Reading a minibinder interface on a DUF4168 domain-containing protein

The starting design is an 86-residue minibinder with three helices. It rests mainly on the helical surface of its target, a DUF4168 domain-containing protein from a Flavobacteriales bacterium. All structures here are generated by a model, and every effect on binding is predicted from them rather than measured.

Target sequence: MFKTRIVPLLAATFLSLGGLQAQERVEPVQDTPEMREKALARTEAVGTTVGGLNAEQEEKVMDMYMQVERHLAAIAERMSHQPEADRNADMKHVYASVDAFEQRQLNEILTEGQLDQWKAALGQQE

Starting binder: SPLRSFLEMFRDYEESVVKDDDNDEIAKYLAKIILEAGKKAEKKVKELKKKGLSEEEAVQIVQEETIDLIFDALAERRKKKRKRKQ

Computed backbone of the complex, before any changes:
Amino acid sequence: MFKTRIVPLLAATFLSLGGLQAQERVEPVQDTPEMREKALARTEAVGTTVGGLNAEQEEKVMDMYMQVERHLAAIAERMSHQPEADRNADMKHVYASVDAFEQRQLNEILTEGQLDQWKAALGQQE
Amino acid sequence: SPLRSFLEMFRDYEESVVKDDDNDEIAKYLAKIILEAGKKAEKKVKELKKKGLSEEEAVQIVQEETIDLIFDALAERRKKKRKRKQ
Repeated sequence: MFKTRIVPLLAATFLSLGGLQAQERVEPVQDTPEMREKALARTEAVGTTVGGLNAEQEEKVMDMYMQVERHLAAIAERMSHQPEADRNADMKHVYASVDAFEQRQLNEILTEGQLDQWKAALGQQE
Repeated sequence: SPLRSFLEMFRDYEESVVKDDDNDEIAKYLAKIILEAGKKAEKKVKELKKKGLSEEEAVQIVQEETIDLIFDALAERRKKKRKRKQ
């Protein structure tokens, strides 16, 4: 597995945004019951697929799917301002990114045996 | 950190796409965009915190800007490809 690296490039361009903050306040993404329901359902599906999660694993998988929901919610605003064709093209990259992130996170959370079960289940869906 | 998690999501995709030869041009472009976006984002969070914002407030502002940077860059790439075909 490749280790992820922190981005090395410098960027000095954002000082002016602090000056606009008071007038164009950006509201934080808020967790909603709907987001929690989606994350919980996906967490339970992982548990069912791998034959059960212990409490620590369940918490980490749930947190991972909540992060996914927050990222999708943050992206949704930007997508609502795009033409449908551009939105569809971008969302393909977004959904593929979510799948890659999920796979990496589950590699770190699941035991080797659980991960084998998870990967086998993905192959059967094809 | 939510910002780091967000950037890691796109970096994980880029690594997956690079291993698949069919998408290597897009992967190389995304890697460049993600590297630049991440550097700008981390610097901006530090600057906003110096101005008195909490880390949570700074990250939220910067996350939205980072999303715009990434998808604006993808939109510009599509625009340039359309012009070359015409």

The binder's first helix runs past target H71, S97, F101 and R104, while its third lies against target I75, R78 and M79. Each candidate is made from, and compared with, the best design so far, called the template. Edits always refer to binder residues.

Q: What does K43→M/I67→L do to the starting design?

A: The modelled interface deteriorates, and the edits are dropped. Binder K43, in the second helix, has no steady target contact, while I67, in the third, packs against target A74, I75 and R78. Leucine branches differently and may fit there less well, but the candidate has no reliable pose, and neither edit is tested alone.

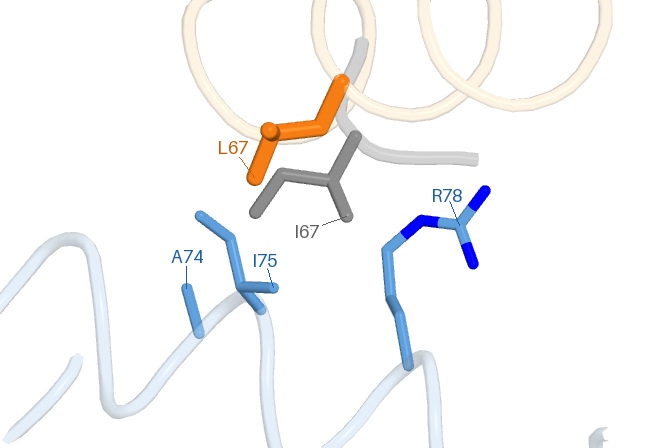
Binder I67→L beside target A74, I75 and R78, with the old side chain gray, the new one orange and target residues blue. The close-ups each come from a single predicted structure, whose polar contacts are dashed; the text counts only contacts that most of the models share.

Q: How does Y13→N/F71→E fare?

A: The modelled interface deteriorates sharply, so the template stands. Binder Y13, in the first helix, hydrogen-bonds to target H93 and packs on H93, A96 and S97. Binder F71, in the third, covers target I75, R78, M79, D90 and V94. The candidate cannot be placed with confidence, plausibly because it loses both rings and puts a negative charge near hydrophobic residues and target D90.

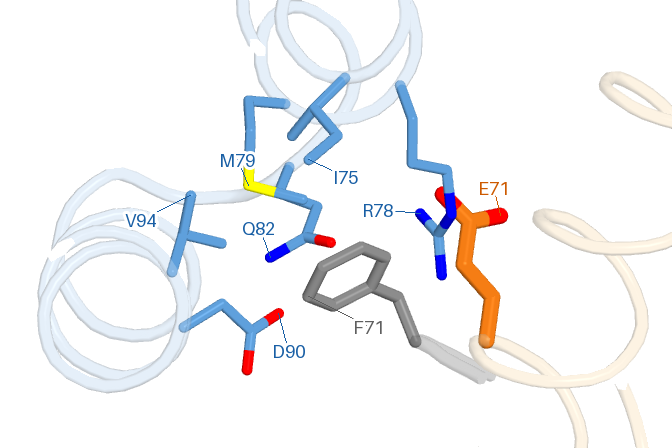
Binder F71→E, laid onto the earlier pose, among target I75, R78, M79, D90 and V94.

Q: What follows from F6→L?

A: The modelled interface improves, and this candidate becomes the template. In the first helix, binder F6 packs on target H71 and I75. Leucine keeps the H71 packing and adds a backbone hydrogen bond to it, while the pose shifts and binder E64 leaves target V26. The smaller hydrophobic side chain may let the helix settle more comfortably against H71.

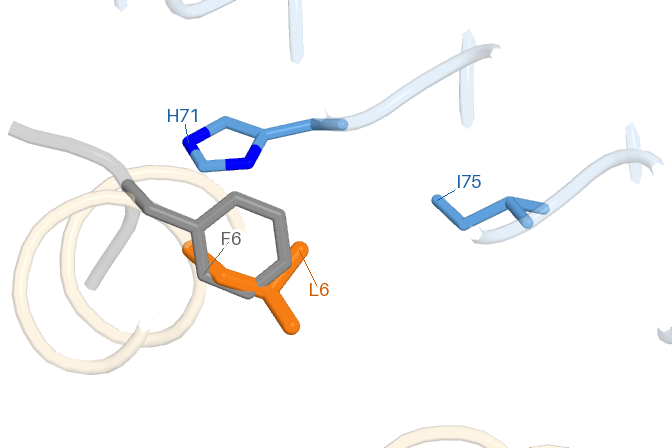
Binder F6→L next to target H71 and I75.

Q: What is the effect of M9→T/Q63→K?

A: A large deterioration of the modelled interface rules out the pair. Binder M9 reaches from the first helix to target H71, S97, V98 and F101, whereas Q63, in the third, only grazes target H71 and A74. No dependable pose emerges. Short, polar threonine probably cannot fill methionine's space, though the added lysine could also contribute.

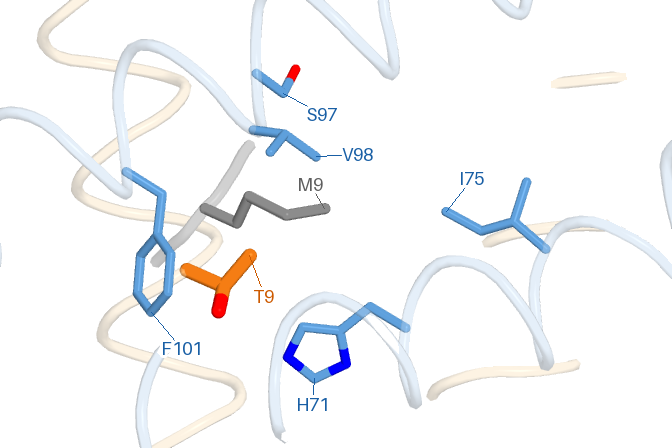
Binder M9→T, laid onto the earlier pose, near target H71, S97, V98 and F101.

Q: What happens with K32→S?

A: This edit improves the modelled interface and is carried forward. Neither lysine nor serine at this second-helix position touches the target consistently, so the contacts do not explain the gain.

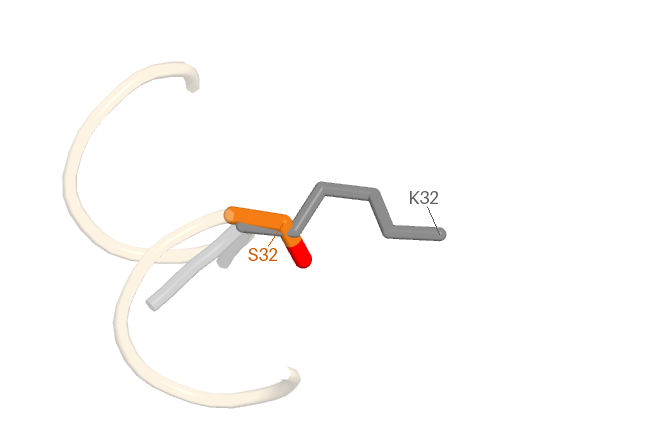
Binder K32→S, with the old binder laid onto the new pose and no target residue close enough to draw.

Q: How does the template respond to S5→Y/N23→F?

A: Its modelled interface deteriorates greatly, and neither edit is kept. Binder S5, in the first helix, hydrogen-bonds to target Q67 and H71, while N23, in a loop, just brushes target K92 and H93. The candidate's placement is uncertain. Tyrosine would hold its hydroxyl much farther out than serine does, which may break those bonds, but either new ring could be responsible.

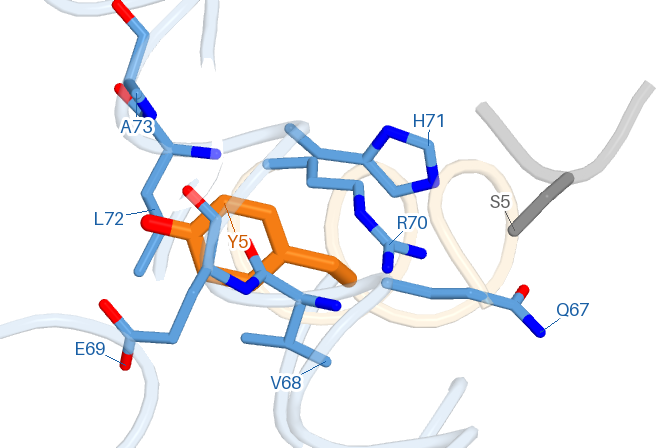
Binder S5→Y, laid onto the earlier pose, beside the target stretch from Q67 to A73.

Q: What comes of D12→Q?

A: The modelled interface deteriorates markedly, and aspartate stays. From the first helix, binder D12 packs on target A100, F101 and R104 and forms a salt bridge with R104. Neutral glutamine holds no steady contact. The pose moves, binder M9 loses target S97 and V98, and binder F10 loses S97, suggesting that the charge pair helps position the whole helix.

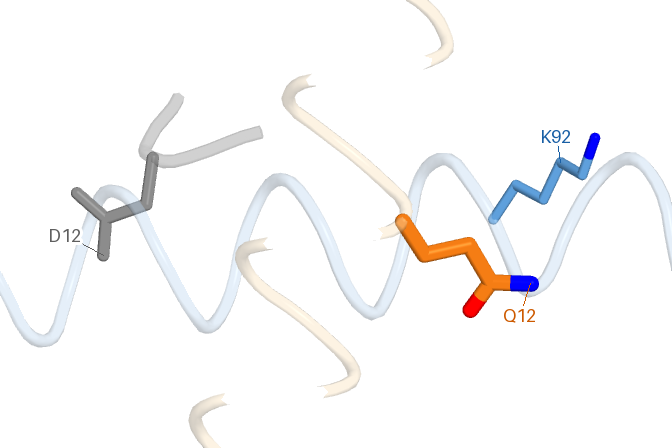
Binder D12→Q, with the old binder laid onto the new pose and target K92 drawn.

Q: What does R78→K do in the binder's third helix?

A: It causes a steep deterioration of the modelled interface and is discarded. Binder R78 packs on target D86 and forms salt bridges with D86 and D90, whereas the lysine candidate finds no trustworthy pose. Since both are positive, the likely difference is arginine's longer reach and broad, flat tip, which can engage neighbouring carboxylates together.

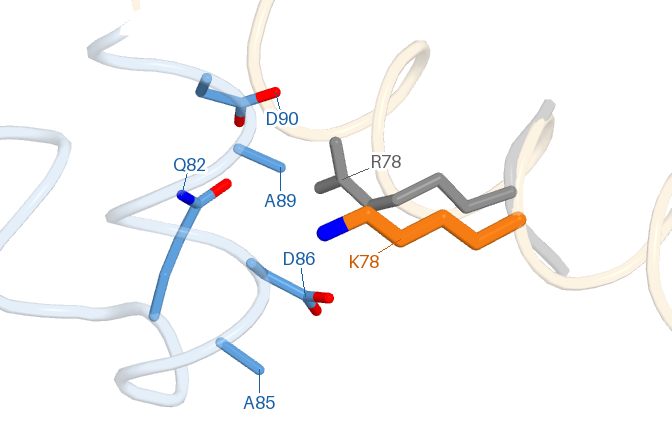
Binder R78→K, laid onto the earlier pose, near target D86, A89 and D90.

Q: Where does L30→R lead?

A: The modelled interface deteriorates substantially, leaving the template unchanged. Binder L30, in the second helix, has no steady target contact, and arginine only skims target D90 and H93. The pose shifts, with binder S5, D12 and Y13 gaining packing on target F101, S97 and V94, respectively. However, binder S5 loses its hydrogen bond to target H71, L6 its packing on H71, and M9 its packing on S97. The new contacts apparently do not compensate.

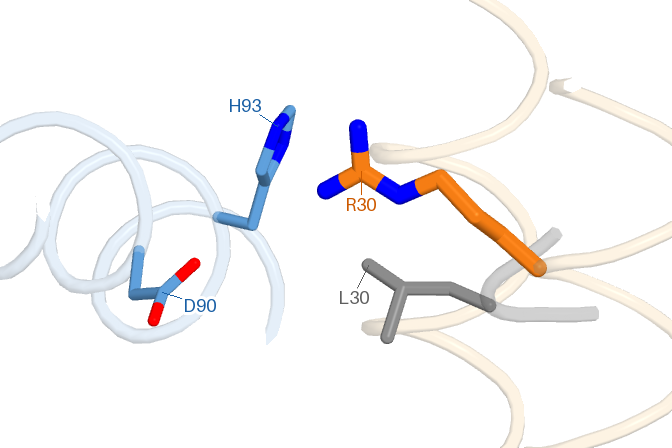
Binder L30→R, with the old binder laid onto the new pose, beside target D90 and H93.

Q: What is the result of S16→Y/Q60→A?

A: The modelled interface improves, and both edits join the template. Binder S16, in the first helix, scarcely reaches target A100, but tyrosine packs on A100, Q103 and R104 and hydrogen-bonds to N107. In the third helix, Q60 grazes target V29, while alanine packs on target P28. Binder D68 also gains a backbone hydrogen bond to target R78. The ring may fill unused space and alanine may let the target loop come closer, but their shares cannot be separated.

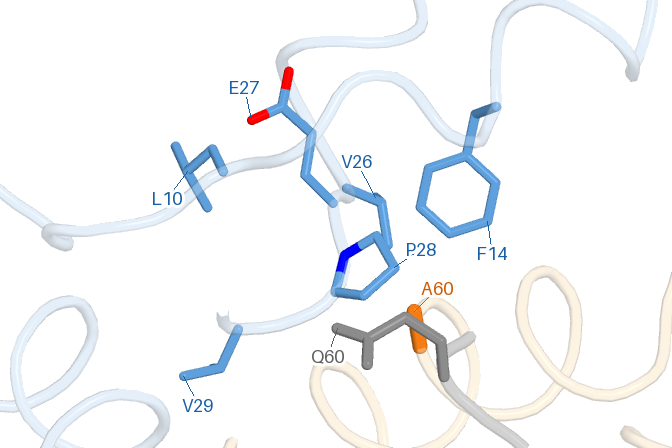
Binder Q60→A near target V26, E27, P28 and V29.

Q: How does Y13→A turn out?

A: The modelled interface deteriorates severely, so tyrosine is retained. Here binder Y13 hydrogen-bonds to target H93 and packs on A96 and S97. Alanine has neither hydroxyl nor ring, and no convincing pose results. This suggests that losing tyrosine could be enough to explain the earlier Y13→N/F71→E result, without clearing F71→E.

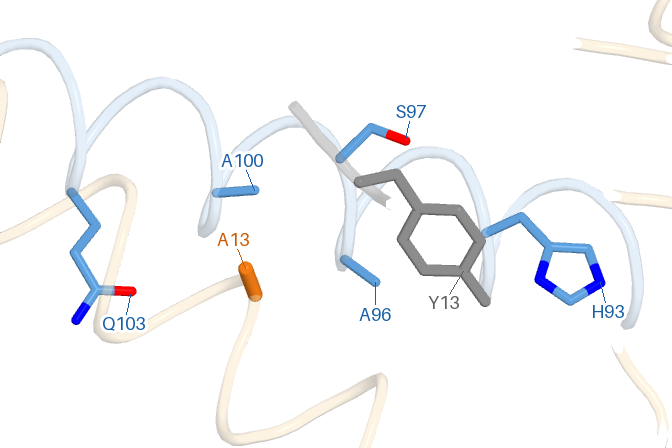
Binder Y13→A, laid onto the earlier pose, facing target H93, A96 and S97.

Q: What about S5→A?

A: Deterioration of the modelled interface is large, and the edit is set aside. Alanine lacks the hydroxyl that lets binder S5 hydrogen-bond to target Q67 and H71, and the candidate has no well-defined pose. Together with the tyrosine candidate, this points to a need for a small polar side chain.

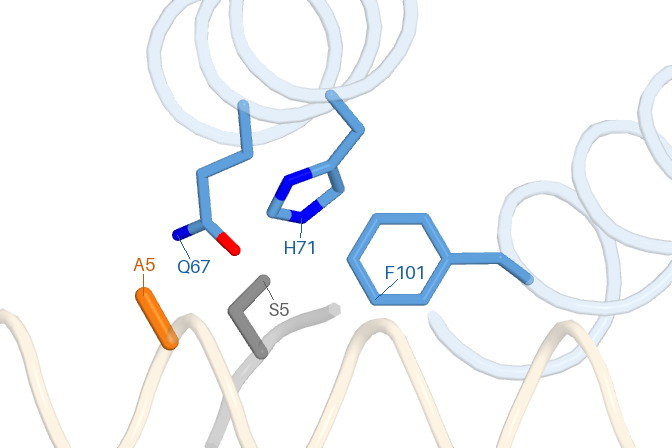
Binder S5→A, laid onto the earlier pose, near target Q67, H71 and F101.

Q: What changes with I26→E/I61→K?

A: The modelled interface improves, making this the new template. In the second helix, binder I26 packs on target H93, and glutamate hydrogen-bonds to it instead. In the third, I61 packs on target V26, which lysine hardly touches. Binder L30 gains packing on target H93 and binder R82 a salt bridge with target D86, while binder F10 loses target I75 and V94 and Y16 loses target A100. A polar partner may suit H93, but neither edit can be credited alone.

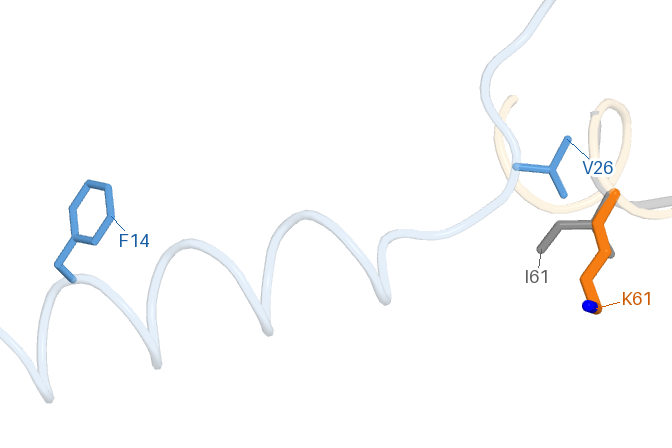
Binder I61→K beside target F14 and V26.

Q: How does L6→H compare with this template?

A: Its modelled interface deteriorates heavily, and leucine remains. Histidine still packs on and hydrogen-bonds to target H71, but the pose shifts, binder S5 loses its bond to H71, and binder M9 loses target S97 and V98. Since leucine also outperforms phenylalanine, a ring here may seat the helix less well.

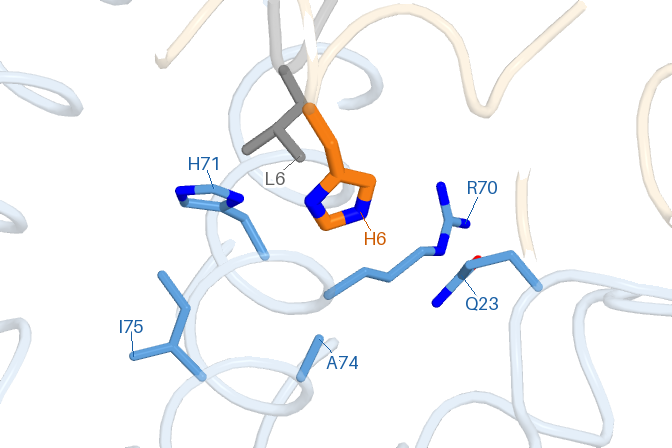
Binder L6→H near target R70, H71, A74 and I75.

Q: What does Y13→A do on the current template?

A: Again the modelled interface deteriorates sharply, and the edit is rejected. Binder Y13 bonds to target H93 and packs on H93, A96 and S97, while the alanine candidate cannot be reliably positioned. The hydrogen bond from binder E26 to H93 seems to be no substitute.

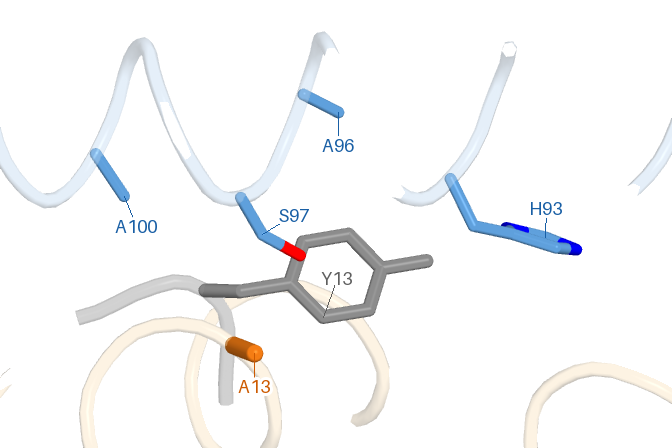
Binder Y13→A facing target H93, A96, S97 and A100.

Q: And S5→A on the current template?

A: The modelled interface deteriorates by a wide margin, so serine stays. This time there is a pose, in which alanine merely brushes target Q67 and F101, without serine's bonds to Q67 and H71. Binder M9 trades target V98 for V68, and binder A60 and E64 lose target V26. The hydroxyl appears to steady contacts well beyond its own.

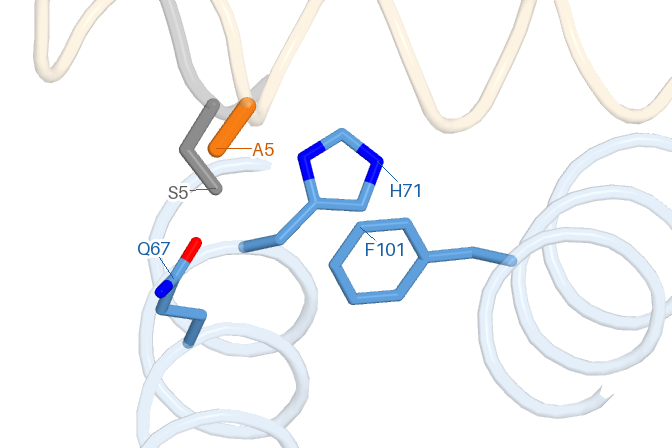
Binder S5→A beside target Q67, H71 and F101.

Q: What is the outcome of F10→M?

A: The modelled interface deteriorates strongly, and the template is kept. Binder F10, in the first helix, packs on target S97, which methionine barely meets. Binder Y16 and V17 gain packing on target A100 and A96, but binder S5 and L6 lose their hydrogen bonds to target H71, and M9 loses target V98. Binder E26 also approaches the like-charged target D90. The rigid ring may brace the helix in a way that flexible methionine cannot.

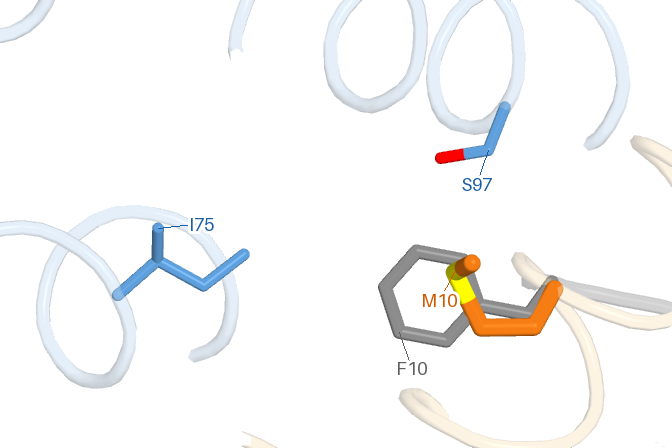
Binder F10→M near target I75 and S97.

The best design overall carries F6→L/S16→Y/I26→E/K32→S/Q60→A/I61→K. Its modelled interface is confidently placed and greatly improved over the start.

Final binder: SPLRSLLEMFRDYEEYVVKDDDNDEEAKYLASIILEAGKKAEKKVKELKKKGLSEEEAVAKVQEETIDLIFDALAERRKKKRKRKQ

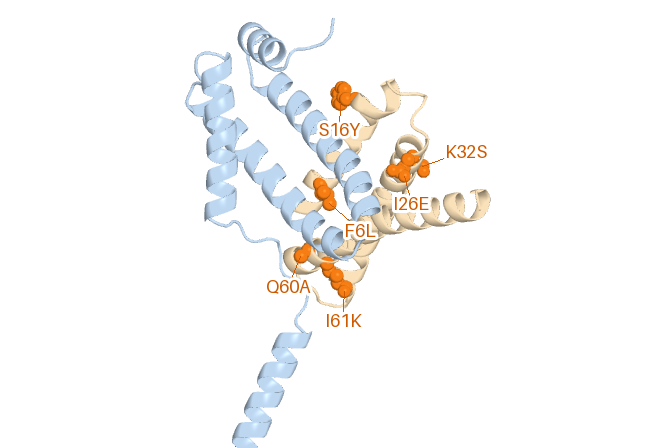
The final complex, with the target pale blue, the binder pale orange and side chains that differ from the start as orange spheres.

Against this target, the predictions favor a closely fitted first helix. Binder position 5 needs serine's small hydroxyl for target Q67 and H71, with leucine at 6 beside H71. Aromatic F10 lies on target S97, acidic D12 pairs with target R104, and Y13 offers a ring and hydroxyl to the patch around target H93. In the third helix, binder position 78 calls for arginine to bridge target D86 and D90.

Support is less direct for hydrophobic binder M9, I67 and F71, and for the retained Y16, E26, A60 and K61, because each is changed only in a pair. The gain from S32 remains unexplained. The predictions disfavor alanine at binder 5 or 13, histidine at 6, methionine at 10, glutamine at 12, arginine at 30 and lysine at 78. New contacts seem to count for little when the first helix loses its hold on target H71, S97 and V98.